Interviewer: A glutamate on one of the target's helices sits against a loop of the antibody's heavy chain. What are the two molecules?

The target is a bacterial DUF6883 domain-containing protein: MKLPNAEQLVVGREKIEDYLLNPTHRYGASKAHCFGQFGFRAEHWELLAQSLREHGQLHEVTKVKQSVFGPRYEVDGTLPAPDGRTPRVRTVWQHDRGQQLAPRLVTAYPLEEVEP

The starting binder is an antibody Fv: VH: EVQLQESGPSLVKPSQTLSLTCSVTGDSFSDAIWSWIRKFPGNKLEYMGYILSSGGTYYHPSLKSRISITRDTSKNQHYLQLSSVTTEDTATYYCANYSGSYWGEGTLVTVSA VL: DIVLTQSPATLSVTPGDSVSLSCRASQSIEEFIHWYQQKSHESPRLLIKYTSMLASGIPSRFSGSGSGTDFTLSINSVETEDFGMYFCQQYTSLPRTFGGGTKLEIK

The two are predicted to dock like this:
Amino acid sequence: MKLPNAEQLVVGREKIEDYLLNPTHRYGASKAHCFGQFGFRAEHWELLAQSLREHGQLHEVTKVKQSVFGPRYEVDGTLPAPDGRTPRVRTVWQHDRGQQLAPRLVTAYPLEEVEP
Amino acid sequence: EVQLQESGPSLVKPSQTLSLTCSVTGDSFSDAIWSWIRKFPGNKLEYMGYILSSGGTYYHPSLKSRISITRDTSKNQHYLQLSSVTTEDTATYYCANYSGSYWGEGTLVTVSA
Amino acid sequence: DIVLTQSPATLSVTPGDSVSLSCRASQSIEEFIHWYQQKSHESPRLLIKYTSMLASGIPSRFSGSGSGTDFTLSINSVETEDFGMYFCQQYTSLPRTFGGGTKLEIK
Repeated sequence: MKLPNAEQLVVGREKIEDYLLNPTHRYGASKAHCFGQFGFRAEHWELLAQSLREHGQLHEVTKVKQSVFGPRYEVDGTLPAPDGRTPRVRTVWQHDRGQQLAPRLVTAYPLEEVEP
Repeated sequence: EVQLQESGPSLVKPSQTLSLTCSVTGDSFSDAIWSWIRKFPGNKLEYMGYILSSGGTYYHPSLKSRISITRDTSKNQHYLQLSSVTTEDTATYYCANYSGSYWGEGTLVTVSA
Repeated sequence: DIVLTQSPATLSVTPGDSVSLSCRASQSIEEFIHWYQQKSHESPRLLIKYTSMLASGIPSRFSGSGSGTDFTLSINSVETEDFGMYFCQQYTSLPRTFGGGTKLEIK
């Protein structure tokens, strides 16, 4: 099973810059540290955004949960990184019923510990 | 529908700078990542590099001293410059998006005295 | 640089034959491989993403498989429009690299 309308997945700039690559974010700092070690940089947010869209397009859904806003999907799989590594990553997607054609990214994080 | 088209001179003399333009039409690619690829005689393809919407670039290490990729977002155009060309730079040059789902038609550039 | 070796260099078949084209990587690229078709006087056309995922508008007679270092593009019942060049491309690491191509030609 793949994400619905995967060709149109939404990854917001603010999700990347203010959360996933923001080392001062209360809840995202550990994720920013991990993605930064793989070579992702906030000033080049477009590369992480594109990589996460491709991750959601290419890998199968591993979990579906219903929420008050519609289905929420988890997708597990490898993600090519700028430093040449391919960590296993979970992306989490929310499909808001009646508001958009494709799911939007909620969060992402490596599934394994990062070796420096 | 997204369309890409390369333009520029088809003949360049050795030691000069090859300059090409990629024009994008059909949709806004303001956040897109743009690539340049070339195909040599004999069907060898080389990924030359890309440019981000922010202006950040990646260049193939063998070209890094001679290549420049730039963009003008107001014109939806991206540019390739390759300096100090030799006959070994004779190739068909393509622009494409990063995923490879859209390619320009390609333009043959011949480097000859 | 990761080297991709495609074989055979040329494959001569008649329409209706089923064929397989090989791409071997010099080191593991996991599943991060694309396949392109290029006919004479045309630009490359994306056929297969991520080893086995058909690109938009590509007929189901095309399929891809493999992992690690060994990958295959298969065409079930070749049609006359399928003749041309086929290239694999890895996108595991930079620089992205292409194979040398396989020419599919009419017997």

Designer: That residue is Glu46. H: and L: mark the antibody's chains, each numbered sequentially, and unprefixed residues are the target's. Every structure and binding effect here is computed, not measured.

Interviewer: The first trial makes H:Leu52Phe and H:Ser53Tyr in CDR-H2. The leucine packs against His44 and Glu46, and the serine hydrogen-bonds to Glu46. What happens?

Designer: Predicted binding is much weaker, with no reliable pose. Two aromatic rings may crowd Glu46, though their effects cannot be separated.

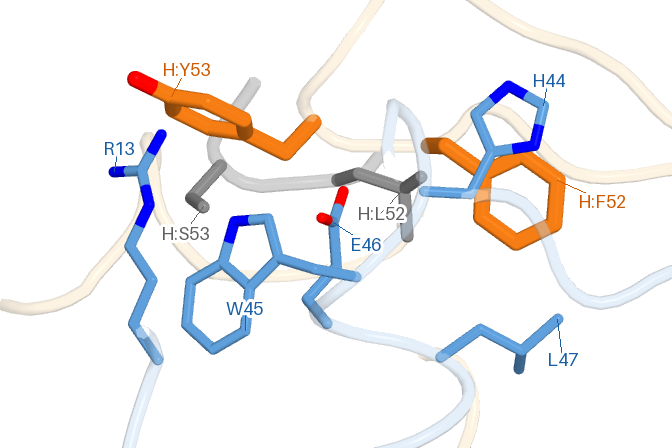
H:Leu52Phe and H:Ser53Tyr near His44 and Glu46, with old side chains gray, new ones orange and target residues blue. Each close-up shows one of several predicted models, with close polar atoms joined by dashes; only those that persist from model to model count as bonds in the text.

Interviewer: What about H:Leu52Asp at that same spot, with L:Glu31Leu in CDR-L1, where the glutamate has no steady contact?

Designer: The calculation strongly disfavors the pair and cannot place the antibody confidently. An aspartate beside Glu46 may be repelled, although the leucine could also contribute.

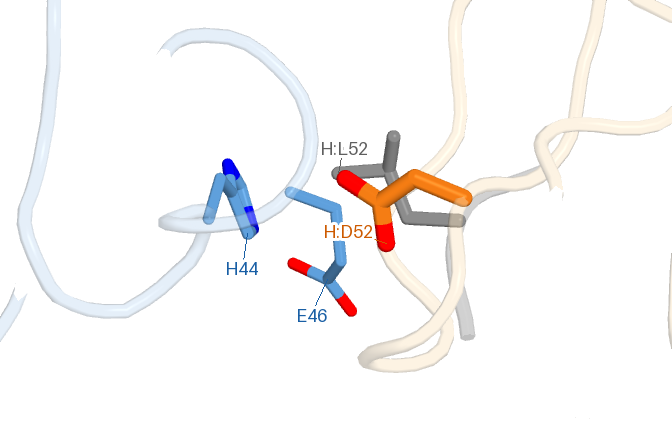
H:Leu52Asp laid onto the earlier pose, with His44 and Glu46.

Interviewer: Now L:Glu31Gln comes with L:Ser93Ala, in CDR-L3, where the serine only grazes Gly84.

Designer: Predicted binding is much stronger, and both mutations are kept. Neither new residue touches the target steadily. L:Glu30 gains packing on Thr78, but some contacts disappear elsewhere, so the contacts do not explain the gain.

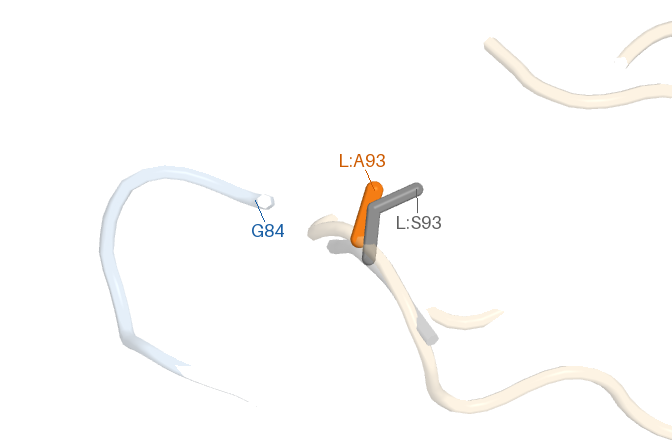
L:Ser93Ala beside Gly84.

Interviewer: On that design, how do H:Ser54Tyr and L:Phe32Leu fare? The serine hydrogen-bonds to Glu46 and the Glu43 backbone. The phenylalanine lies against Thr78, Leu79, Pro80 and Thr86.

Designer: They are heavily disfavored by the calculation, leaving no dependable pose. One removes a small hydrogen-bonding side chain and the other a broad ring, and either loss could matter.

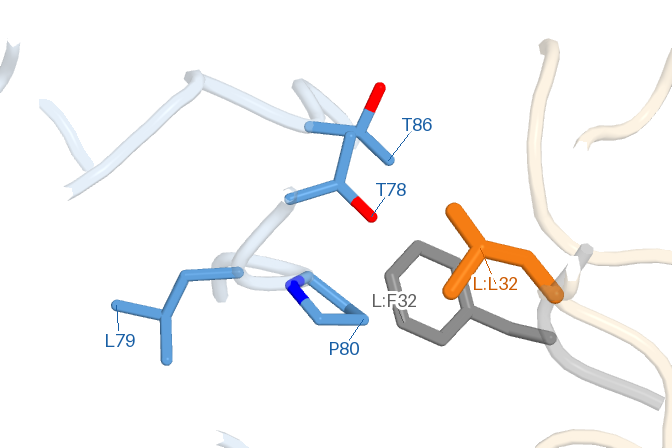
L:Phe32Leu with Thr78, Leu79, Pro80 and Thr86.

Interviewer: Take H:Ser53Ile with L:Tyr50Leu. The serine bonds to Glu46, while the CDR-L2 tyrosine packs on Leu58 and His59 and hydrogen-bonds to Thr78.

Designer: Predicted binding is far weaker, and no convincing complex forms. Both replacements lack a hydroxyl, which plausibly costs hydrogen bonds on both chains.

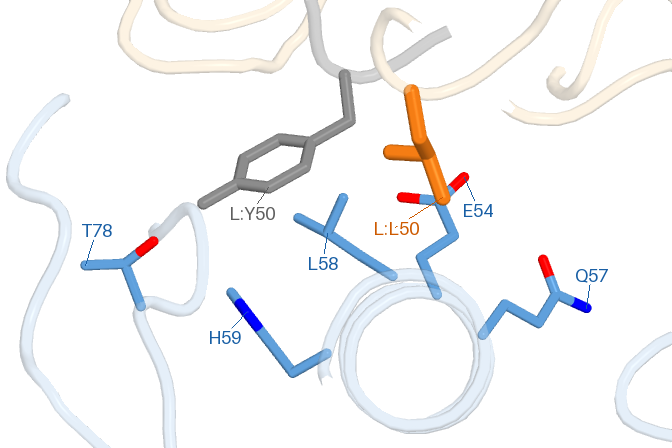
L:Tyr50Leu with Leu58, His59 and Thr78.

Interviewer: What does H:Leu52Thr do alone? In the best design so far, the leucine touches His44, Glu46 and Leu47.

Designer: The calculation favors it, so it carries forward. Threonine still packs on Glu46 and now hydrogen-bonds to it, suggesting that a small, neutral donor suits the carboxylate. H:Asp31 gains Trp45 packing and a salt bridge to Arg53, and H:Tyr50 bonds to His44, although some packing on Leu47 and Gln50 goes.

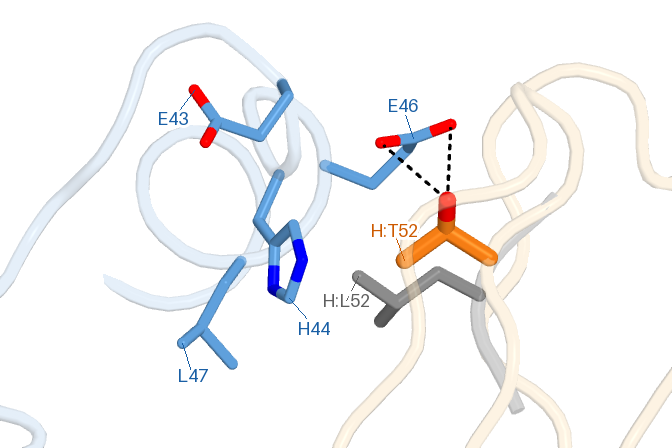
H:Leu52Thr with Glu43, His44, Glu46 and Leu47.

Interviewer: Another trial pairs H:Ser54Ile with L:Glu30Asp. The serine bonds to Glu46 through both backbone and side chain, and the glutamate packs on and hydrogen-bonds to Thr78.

Designer: Predicted binding comes out much weaker. Isoleucine packs on Glu43 and Trp45 but keeps only the backbone bond to Glu46. The pose shifts, and H:Asp31 loses Trp45 and Arg53. Since the new aspartate still bonds to Thr78, the missing hydroxyl is the likelier cause.

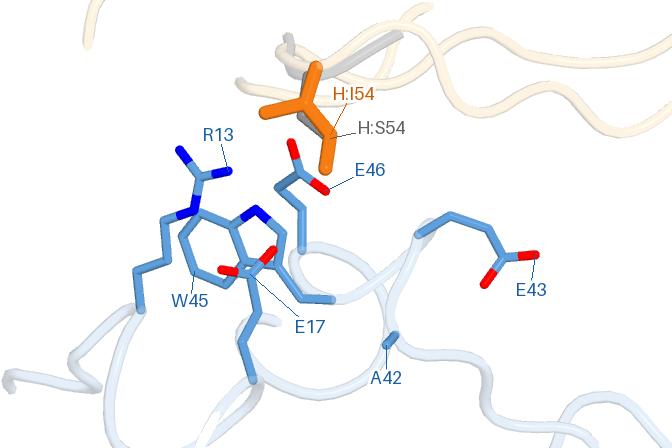
H:Ser54Ile with Glu43, Trp45 and Glu46.

Interviewer: And L:Phe32Leu by itself, replacing the ring that spans Thr78, Leu79, Pro80 and Thr86?

Designer: It is disfavored by the calculation. Of those residues, leucine reaches only Pro80. New heavy-chain contacts appear, but H:Asp31 loses its partners and L:Glu30 its bond to Thr78. Hydrophobicity alone seems insufficient here.

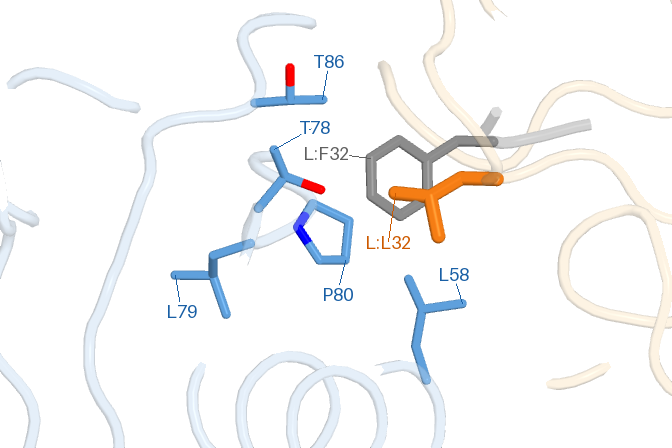
L:Phe32Leu with Leu58, Thr78, Pro80 and Thr86.

Interviewer: Suppose L:Glu30Ile replaces the glutamate bonded to Thr78, while L:Ala93Ser restores the serine in place of an alanine that brushes Gly84.

Designer: That makes predicted binding much weaker. Isoleucine packs on Thr86 and gives up Thr78, while serine brushes Gly84 just as alanine does. The lost hydrogen bond may matter, but so may undoing part of an earlier favored pair.

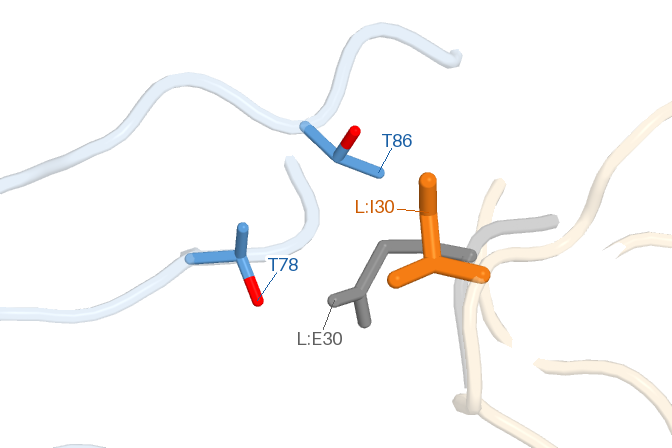
L:Glu30Ile with Thr78 and Thr86.

Interviewer: How about L:Phe32Gln, a polar side chain where the ring covers Thr78 through Pro80 and Thr86?

Designer: The calculation disfavors it strongly. Glutamine also keeps only Pro80, and the same H:Asp31 and L:Glu30 interactions vanish. It probably offers neither the ring's breadth nor leucine's nonpolar surface.

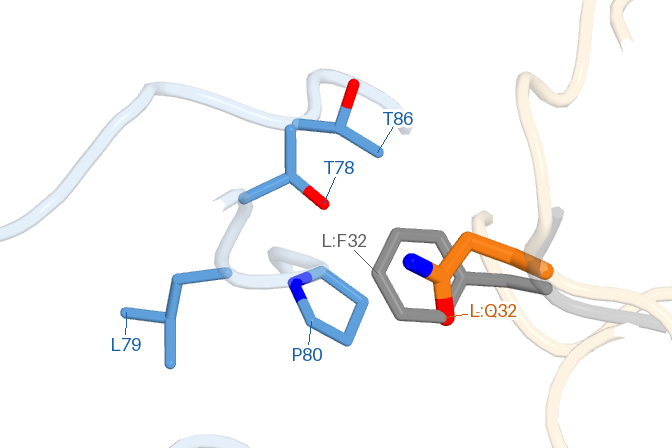
L:Phe32Gln with Thr78, Leu79, Pro80 and Thr86.

Interviewer: What if L:Phe32Met replaces that ring and L:Glu30Leu replaces its neighbor bonded to Thr78?

Designer: Predicted binding is far weaker. Methionine touches just Pro80, and leucine packs on Thr78 and Thr86 without a hydrogen bond. New bonds from L:Tyr50 and L:Tyr91 to Glu54 evidently do not compensate. This fits a need for the ring, though both mutations may contribute.

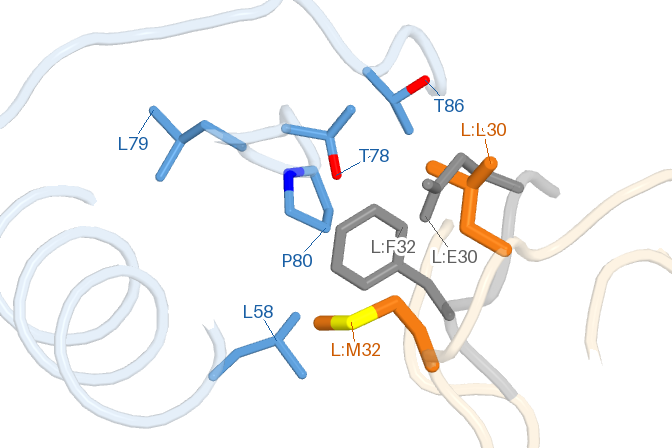
L:Phe32Met and L:Glu30Leu with Thr78, Pro80 and Thr86.

Interviewer: Consider H:Gly56Ala and L:Met53Ile. The CDR-H2 glycine lightly touches Glu43 and His44, and the CDR-L2 methionine rests on Leu58.

Designer: Predicted binding is stronger, making this the best design so far. Alanine packs on Glu43 and His44, while isoleucine hardly reaches Leu58. L:Thr92 and L:Leu94 also settle against Gly84 and Pro82. The added methyl may fill a small gap, but neither mutation is tested alone.

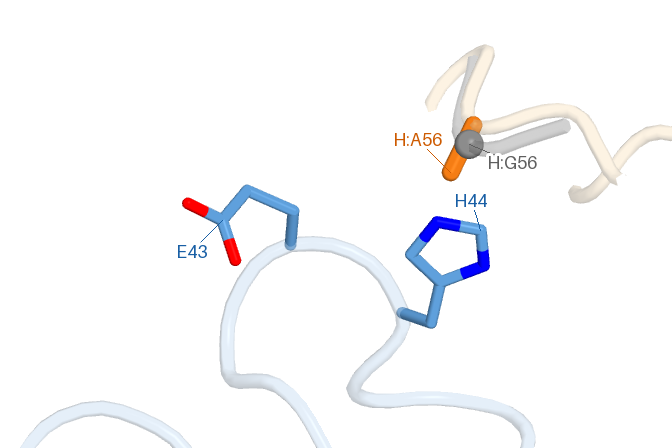
H:Gly56Ala with Glu43 and His44.

Interviewer: H:Tyr58Phe and L:Tyr91Phe each remove a hydroxyl. The first tyrosine skims His44, and the second Glu54 and Pro80. What is the result?

Designer: Predicted binding is essentially unchanged, and the tyrosines stay. The new rings still skim His44 and Pro80, and L:Tyr50 gains a bond to Glu54. These peripheral hydroxyls appear to contribute little.

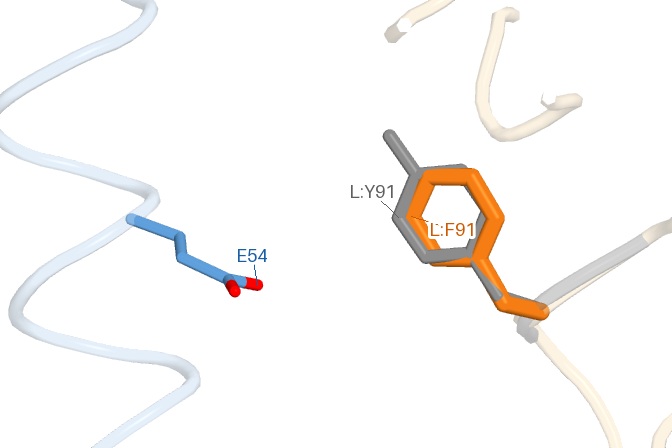
L:Tyr91Phe near Glu54.

Interviewer: In CDR-H1, what about H:Asp31Trp with H:Ile33His? The aspartate packs on Trp45 and pairs with Arg53, and the isoleucine lies against Glu46 and Leu47.

Designer: The pair is sharply disfavored by the calculation, with no trustworthy pose. Tryptophan cannot form the salt bridge, and histidine puts a polar ring at a packing position. Either might be responsible.

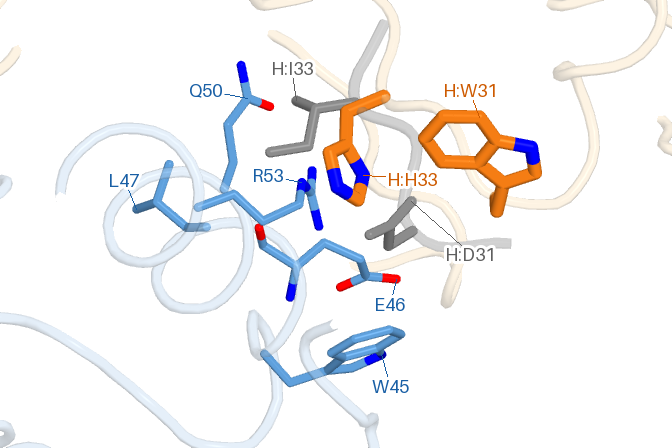
H:Asp31Trp and H:Ile33His laid onto the earlier pose, with Trp45, Glu46, Leu47 and Arg53.

Interviewer: And H:Thr52Asn with H:Ser54Arg, both replacing residues that hydrogen-bond to Glu46?

Designer: Predicted binding is much weaker. Asparagine keeps a bond to Glu46 and adds one to the Glu43 backbone. Arginine leaves Glu46, packs on Trp45 and pairs with Glu17, but approaches the like-charged Arg13. The H:Asp31 salt bridge and H:Tyr98 packing on Gln50 also go. Arginine looks the likelier problem, though it is not isolated.

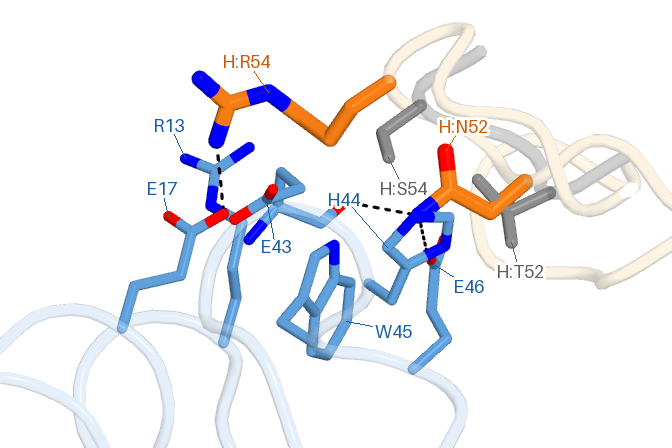
H:Thr52Asn and H:Ser54Arg with Arg13, Glu17, Glu43, Trp45 and Glu46.

Interviewer: Which design is best overall?

Designer: The one carrying H:Leu52Thr, H:Gly56Ala, L:Glu31Gln, L:Met53Ile and L:Ser93Ala. Its predicted binding is much stronger than the starting antibody's, and its interface is modelled confidently.

Its sequences are: VH: EVQLQESGPSLVKPSQTLSLTCSVTGDSFSDAIWSWIRKFPGNKLEYMGYITSSGATYYHPSLKSRISITRDTSKNQHYLQLSSVTTEDTATYYCANYSGSYWGEGTLVTVSA VL: DIVLTQSPATLSVTPGDSVSLSCRASQSIEQFIHWYQQKSHESPRLLIKYTSILASGIPSRFSGSGSGTDFTLSINSVETEDFGMYFCQQYTALPRTFGGGTKLEIK

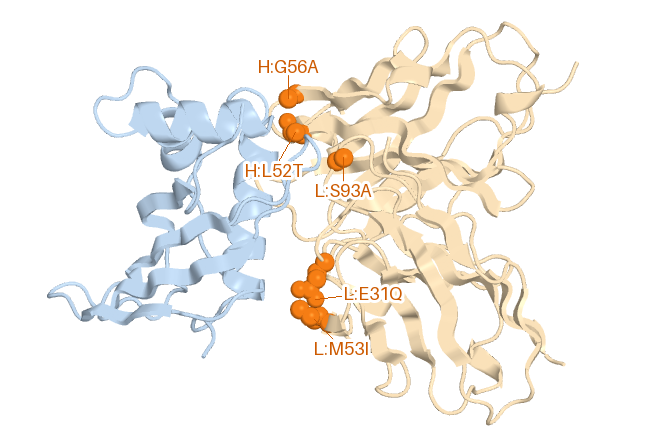
The whole final complex, target pale blue and binder pale orange, with side chains that differ from the start as orange spheres.

Interviewer: So what does this target want from a binder?

Designer: The predictions favor small hydroxyl side chains around Glu46, supplied by H:Thr52, H:Ser53 and H:Ser54. They also favor a broad ring at L:32 across Thr78, Leu79, Pro80 and Thr86. Single mutations directly support H:Thr52 and L:Phe32.

Paired mutations suggest keeping an acid at H:31 for Arg53, nonpolar packing at H:33 against Leu47, a hydrogen-bond acceptor at L:30 for Thr78, and tyrosine at L:50 against Leu58. They also support alanine at H:56 and, for unclear reasons, L:Gln31 with L:Ala93.

The calculation disfavors designs that put bulky or charged side chains around Glu46, trade away the hydroxyls there, or replace the L:Phe32 ring with a flexible chain, even when new contacts appear elsewhere.